The target is a winged helix-turn-helix transcriptional regulator from a Candidatus Helarchaeota archaeon.

Target sequence: MEELIDPIVLFLKVLADSTRLKIIELLKNTEMTANDIELKLNKSQSTTSQQLSKLIAADILQVRREGVKKFYSIKHPEIFTVLSSVNSYISSRDKEKIEDIASKDIIDTLH

Starting minibinder sequence: SEPEEELEEILAGFTKEEAEKLGEAIASIFMRRLEEKARRARETGSEEDREEARRYGEEMARSLARYEVAAARAARRQ

Predicted complex (target, then binder):
Amino acid sequence: MEELIDPIVLFLKVLADSTRLKIIELLKNTEMTANDIELKLNKSQSTTSQQLSKLIAADILQVRREGVKKFYSIKHPEIFTVLSSVNSYISSRDKEKIEDIASKDIIDTLH
Amino acid sequence: SEPEEELEEILAGFTKEEAEKLGEAIASIFMRRLEEKARRARETGSEEDREEARRYGEEMARSLARYEVAAARAARRQ
């Protein structure tokens, strides 16, 4: 939410989460249902749904309906330019996350 | 530590070209969302939707202005 933080800073902080970054990379060239994403992430339905909702609210993902199924996709391909541009800053500021990434990456798309 | 300082610190690690590309990408995303809110307001005729679009546009304009100031300050340090 934006009550204490600049909207651009808030947007950038939505991207500072390993699960959300993994979702964005999974969808780079395709669309998937929540169930497909859940299986690829090996995360619970609840966790996956919460992260998809945050990405939709930040206008990073879009959804289309086909019958009772929802298909998620990248709304703005420019998101990959944003991720490329902030990589060095995120690495410097989040040293603990960097150590996790360097040893066994969950955020393979950034390295 | 307000938004401009935080943005300037983020941008200090960027080349000028990287900061420009990042700003353009963010602005493009925000502008498309503003266009969606404006379209909704026209379709519904709702005063609430018009006010939301106006508020969003003003907040985004202020945020982008802070970004530009921060980018200019960061570029001077290079």
């Amino acid at each position: 939410m934006e009550e204490l933080i600049d909207p651009i800073v808030l947007f950038l902080k939505v991207l500072a989460d390993s699960t959300r970054l993994k979702i964005i990379e999974l969808l780079k060239n395709t669309e998937m249902t929540a169930n497909d994403i859940e299986l690829k992430l090996n995360k619970s339905q609840s966790t996956t749904s919460q992260q998809l909702s945050k990405l939709i609210a930040a206008d990073i993902l879009q959804v289309r309906r086909e019958g009772v199924k929802k298909f998620y996709s990248i709304k703005h391909p420019e998101i990959f330019t944003v991720l490329s541009s902030v990589n060095s800053y995120i690495s410097s500021r989040d040293k603990e996350k960097i150590e996790d990434i360097a040893s066994k990456d969950i955020i393979d798309t950034l390295h | 530590s307000e938004p401009e300082e935080e943005l300037e610190e983020i941008l200090a690690g960027f080349t000028k070209e990287e900061a420009e590309k990042l700003g353009e990408a963010i602005a493009s995303i925000f502008m498309r969302r503003l266009e969606e809110k404006a379209r909704r307001a026209r379709e519904t005729g709702s005063e609430e939707d018009r006010e939301e679009a106006r508020r969003y546009g003003e907040e985004m304009a202020r945020s982008l202005a802070r970004y530009e100031v921060a980018a200019a300050r960061a570029a001077r340090r290079q």

All structures and binding changes here are computational predictions, and none is measured.

True or false: Phe14Trp weakens the binder's predicted hold on the target. False, it becomes much stronger. The binder's loop residue Phe14 only grazes target Ser85, Val86 and Tyr89, whereas tryptophan packs against Val86 and Tyr89, its larger ring probably reaching this hydrophobic patch better. Binder Arg33 and Glu36 also gain hydrogen bonds, while Ile29 and Phe30 each lose a contact. This design becomes the baseline.

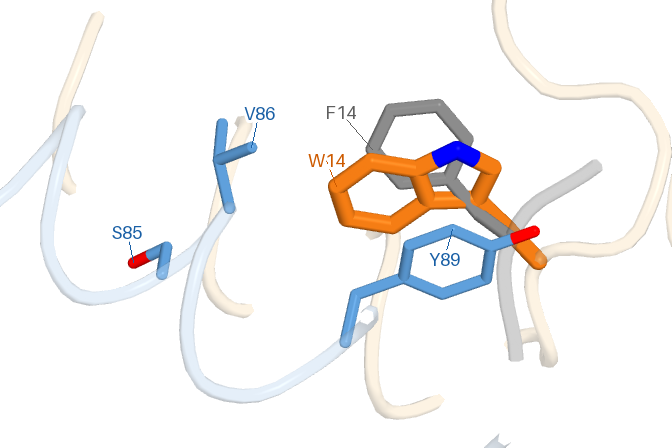
Phe14Trp beside target Ser85, Val86 and Tyr89, with the old side chain gray, the new one orange and target residues blue. These views use one predicted model apiece and draw its polar contacts as dashes; the discussion ignores those that don't recur across predictions.

If we swap in Leu7Phe/Ile26Phe, does the binder hold on any differently? Yes, predicted binding falls sharply, with no reliable pose. In the baseline, binder Leu7 in helix 1 meets target Ile8 and Val9, and Ile26 in helix 2 meets target Ile8, Phe11 and Leu12. Rings may crowd this surface, though neither edit is tested alone.

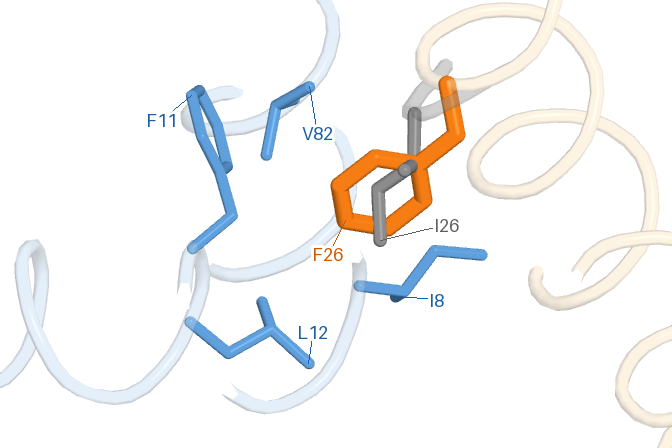
Ile26Phe with target Ile8, Phe11, Leu12 and Val82.

Would Arg33Leu/Glu36Tyr be worth keeping for binding? No, computed binding declines greatly and the pose becomes uncertain. In the binder's second helix, Arg33 forms a salt bridge with target Asp59 and hydrogen-bonds to the backbone of Ala58 and Asp59. Binder Glu36 pairs with target Lys75 and hydrogen-bonds to His76. Removing both charges probably dismantles this polar network.

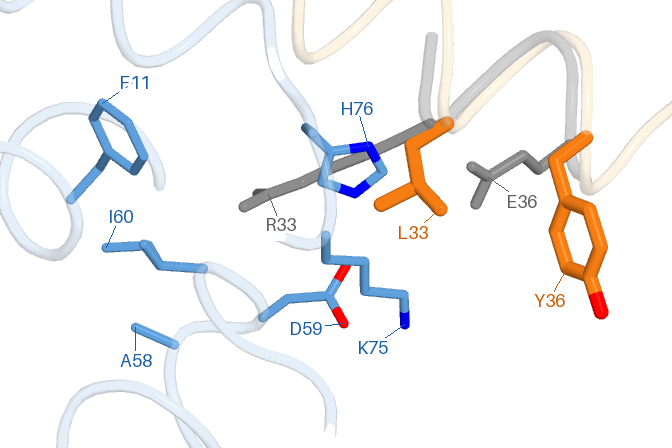
Arg33Leu/Glu36Tyr near target Ala58, Asp59, Lys75 and His76.

True or false: Glu36Gln makes for a weaker binder. True, it is predicted to be far weaker. Glutamine loses the salt bridge to target Lys75 and the hydrogen bond to His76, which it now just brushes. Since it is about the size of glutamate, the missing negative charge is the likely cause.

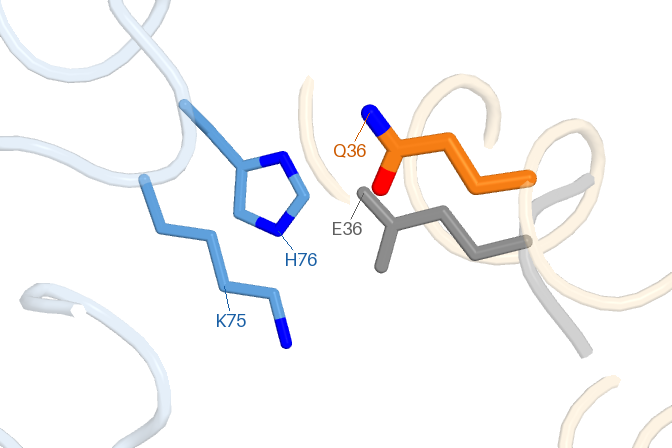
Glu36Gln with target Lys75 and His76.

With Glu2Asn swapped in, does the binder's grip change? Not really, the prediction is about the same. At the start of the binder's first helix, neither side chain makes a lasting contact with the target. The baseline keeps Glu2.

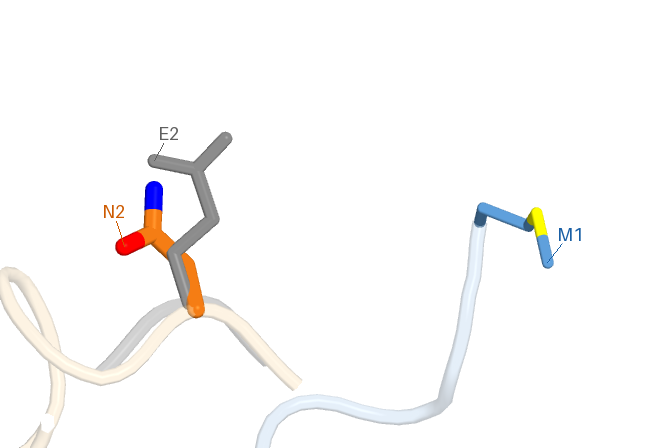
Glu2Asn near target Met1.

If Glu36Arg were adopted, would binding benefit? No, it is expected to suffer badly. Arginine gives up glutamate's bonds to target Lys75 and His76 and brings a positive charge close to Lys75. Repulsion probably replaces attraction, and a regained contact between binder Ile29 and target His76 does not compensate.

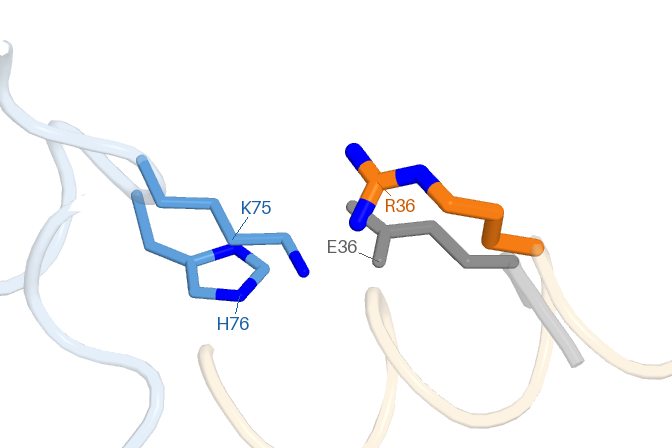
Glu36Arg with target Lys75 and His76.

True or false: Glu36Asp/Met60Val weakens binding. False, predicted binding strengthens, and this design becomes the baseline. Binder Asp36 keeps the hydrogen bond to target His76 and loses the Lys75 salt bridge, but also escapes the like charge of target Asp59, which may help. In binder helix 3, Val60 gives up methionine's contact with target Pro7. Binder Leu22 and Phe30 gain packing on target Val82 and Phe11 respectively, while binder Leu7 and Ile26 each lose a contact. Neither edit can be credited alone.

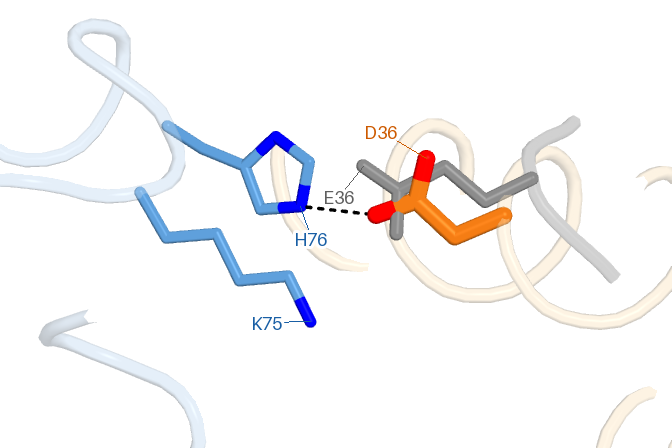
Glu36Asp with target Lys75 and His76.

Does swapping in Trp14Phe/Ile29Ala alter the binder's hold? Yes, the modelled hold is far poorer, and no dependable pose emerges. Position 14 returns to the ring that fared worse earlier. Meanwhile, alanine is probably too short to replace Ile29, which nestles among target Phe11, Glu78, Ile79 and Val82 from the middle of binder helix 2.

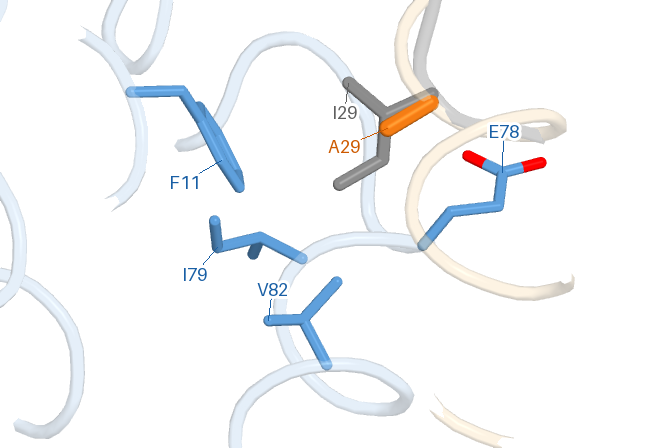
Ile29Ala, overlaid on the baseline pose, with target Phe11, Glu78, Ile79 and Val82.

Is Ile10Val/Arg32Trp worth keeping? No, predicted binding drops steeply, leaving the binder's placement unclear. Ile10 in binder helix 1 rests on target Leu12, and Arg32 in helix 2 lies against target His76 and forms a salt bridge with Glu78. Valine has less reach and tryptophan has no charge, so either could be responsible.

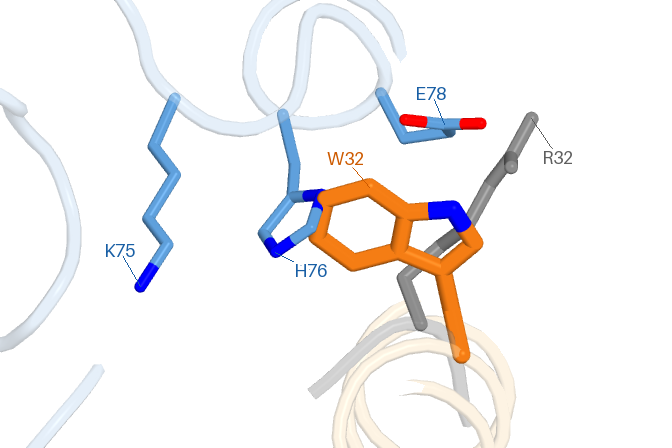
Arg32Trp, overlaid on the baseline pose, with target Lys75, His76 and Glu78.

True or false: Pro3Leu leaves the binder weaker. True, it is computed to be much weaker, without a settled pose. Binder Pro3 sits against target Asp6. That single contact hardly explains so large a loss, though proline's rigid ring may help define the start of helix 1.

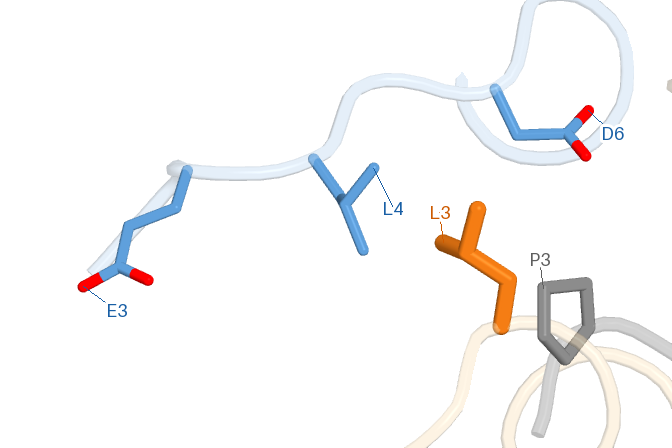
Pro3Leu near target Glu3, Leu4 and Asp6.

If we introduce Ala25Ser/Asp36Arg, does the binder hold on differently? Yes, it loses much of its predicted hold and has no convincing pose. Ala25 in binder helix 2 fits against target Thr81 and Val82, where a hydroxyl may be unwelcome. Arginine replaces the aspartate bonded to target His76, and it has already fared badly at position 36, so serine's effect remains unknown.

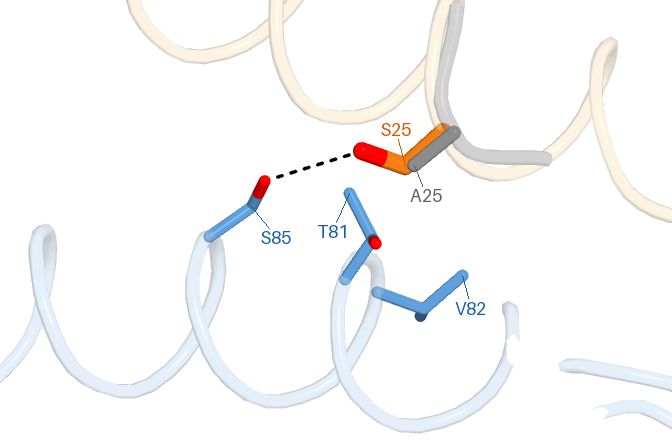
Ala25Ser with target Thr81, Val82 and Ser85.

Would adopting Trp14Met/Tyr67Val pay off? No, expected binding is far worse, and the pose is unresolved. Binder Trp14 covers target Val86 and Tyr89, while Tyr67 in helix 3 leans on target Ile8. Both replacements are smaller and lack a ring, so lost packing at either site is plausible.

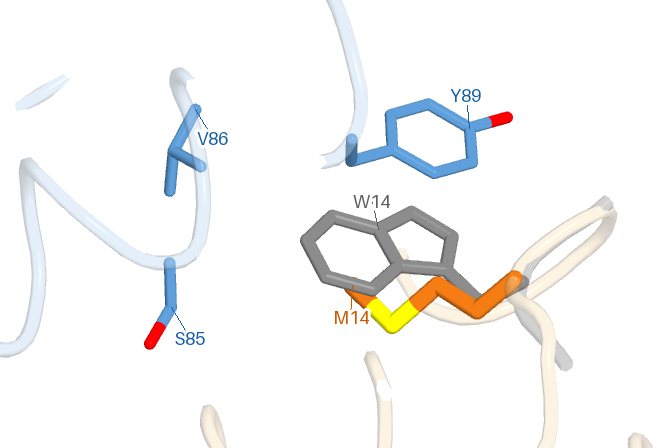
Trp14Met, overlaid on the baseline pose, with target Ser85, Val86 and Tyr89.

True or false: Ser28Gln/Tyr67Arg reduces affinity. True, predicted affinity falls a long way, with no trustworthy pose. Ser28 in binder helix 2 only skims target Glu78, whereas Tyr67 packs against target Ile8. Charged arginine may suit that hydrophobic partner poorly, but the longer glutamine could also contribute.

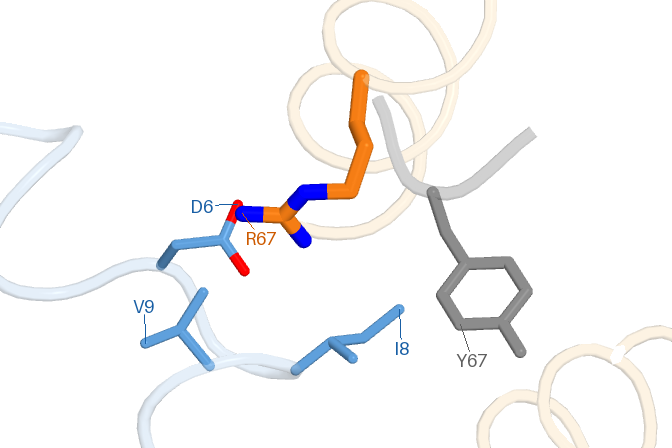
Tyr67Arg, overlaid on the baseline pose, with target Asp6, Ile8 and Val9.

Does the Leu22Val design grip the target any differently? Yes, its modelled grip is much looser. Leu22 in binder helix 2 reaches target Val82 and Ser85, but valine reaches only Val82. Binder Ala25 loses target Val82, Ile29 loses Phe11, and Asp36 loses its bond to His76. Despite new contacts for binder Ile26 and Ile29, the shorter side chain seems to unsettle the helix's fit.

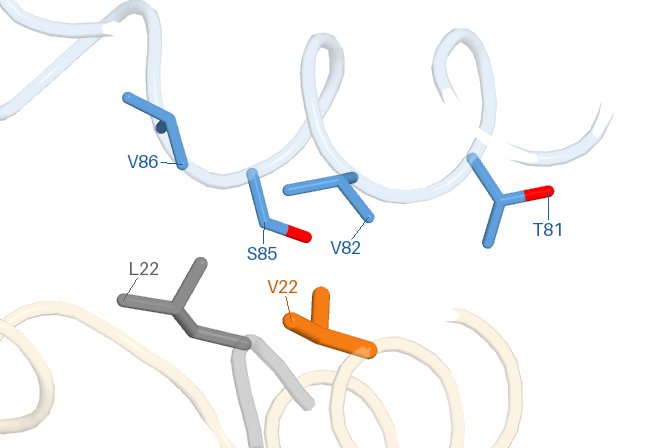
Leu22Val with target Thr81, Val82, Ser85 and Val86.

Would Gly13Arg be worth adopting? No, computed binding deteriorates severely, and no clear pose is found. Binder Gly13, in the loop beside Trp14, makes only glancing contact with target Tyr89. The contacts offer little explanation, though the loop may need glycine's flexibility or small size.

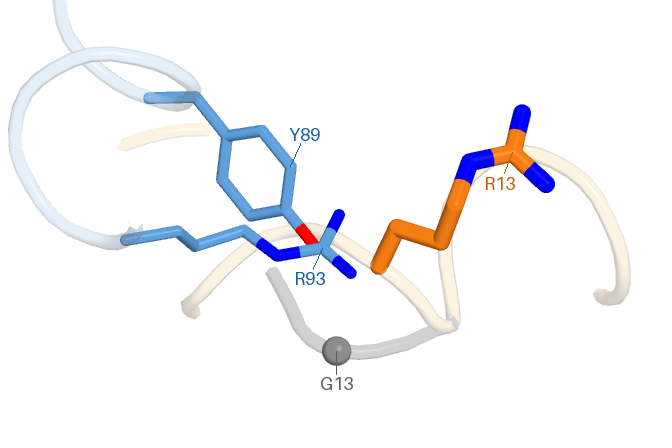
Gly13Arg, overlaid on the baseline pose, near target Tyr89 and Arg93.

True or false: Phe30Tyr yields a weaker binder. True, the prediction is far weaker and the pose is in doubt. From binder helix 2, Phe30 presses against target Pro7, Ile8 and Phe11. Tyrosine adds just a hydroxyl, which probably finds neither room nor a bonding partner among these nonpolar residues.

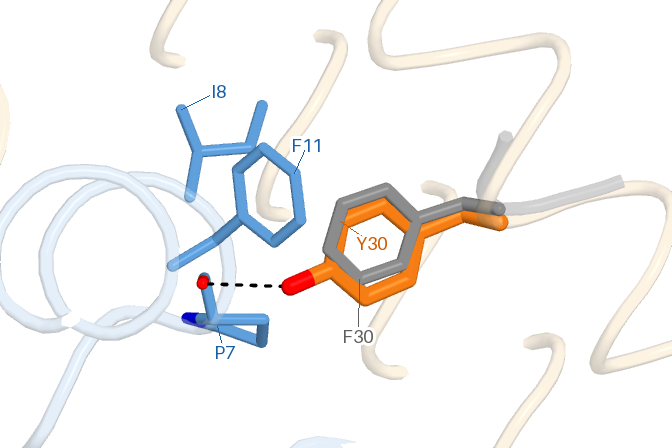
Phe30Tyr with target Pro7, Ile8 and Phe11.

If we swap in Lys21Gln, does the binder's hold change? Yes, it is predicted to weaken greatly. At this position in binder helix 2, lysine and glutamine both make only faint contact with target Ser85, so the contacts do not account for the loss.

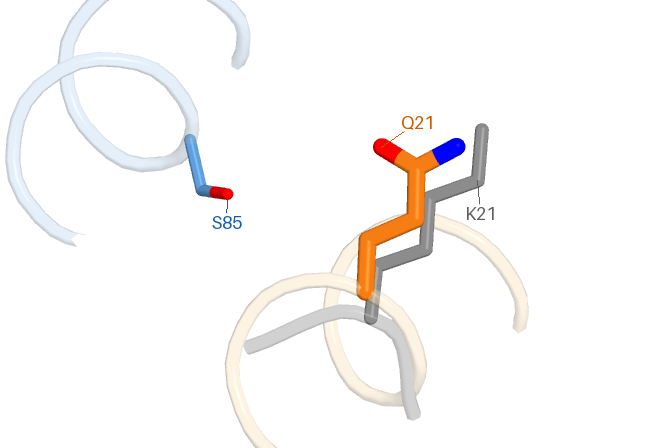
Lys21Gln with target Ser85.

The best design overall carries Phe14Trp/Glu36Asp/Met60Val. It is predicted to bind far better than the starting design, and its interface is modelled with confidence.

Final sequence: SEPEEELEEILAGWTKEEAEKLGEAIASIFMRRLEDKARRARETGSEEDREEARRYGEEVARSLARYEVAAARAARRQ

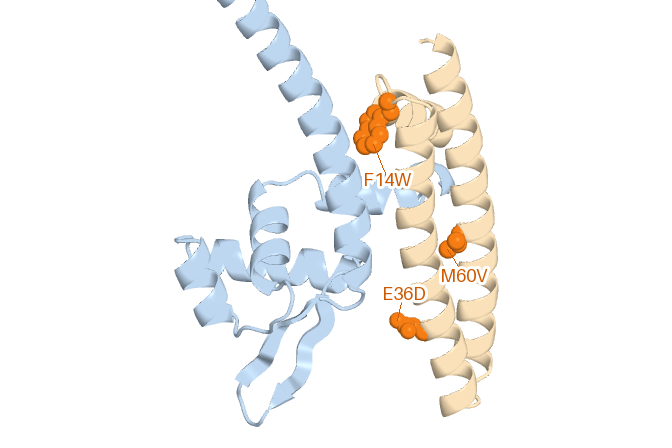
The final complex, with the target pale blue, the binder pale orange and side chains that differ from the start as orange spheres.

For this target, the predictions favor closely fitted hydrophobic side chains bordered by matching charges. Single edits support tryptophan at binder position 14 against target Val86 and Tyr89, leucine at 22 against Val82 and Ser85, and phenylalanine at 30 against Pro7, Ile8 and Phe11. Binder Leu7, Ile10, Ala25, Ile26, Ile29 and Tyr67 extend the packing, although they are changed only in pairs.

At the polar edge, the predictions favor an acidic residue at binder position 36 beside target His76, and appear to favor arginines at 32 and 33 facing target Glu78 and Asp59. Binder Glu6, Ser63 and Arg66 supply further polar contacts with target Lys13, Asp6 and the Ile8 backbone, but go untested.

The computed results argue against shrinking binder residues 14 or 22, adding a hydroxyl at 30, or placing a neutral or positive side chain at 36. They also favor keeping binder Pro3, Gly13 and Lys21, since even residues with little target contact can be costly to replace.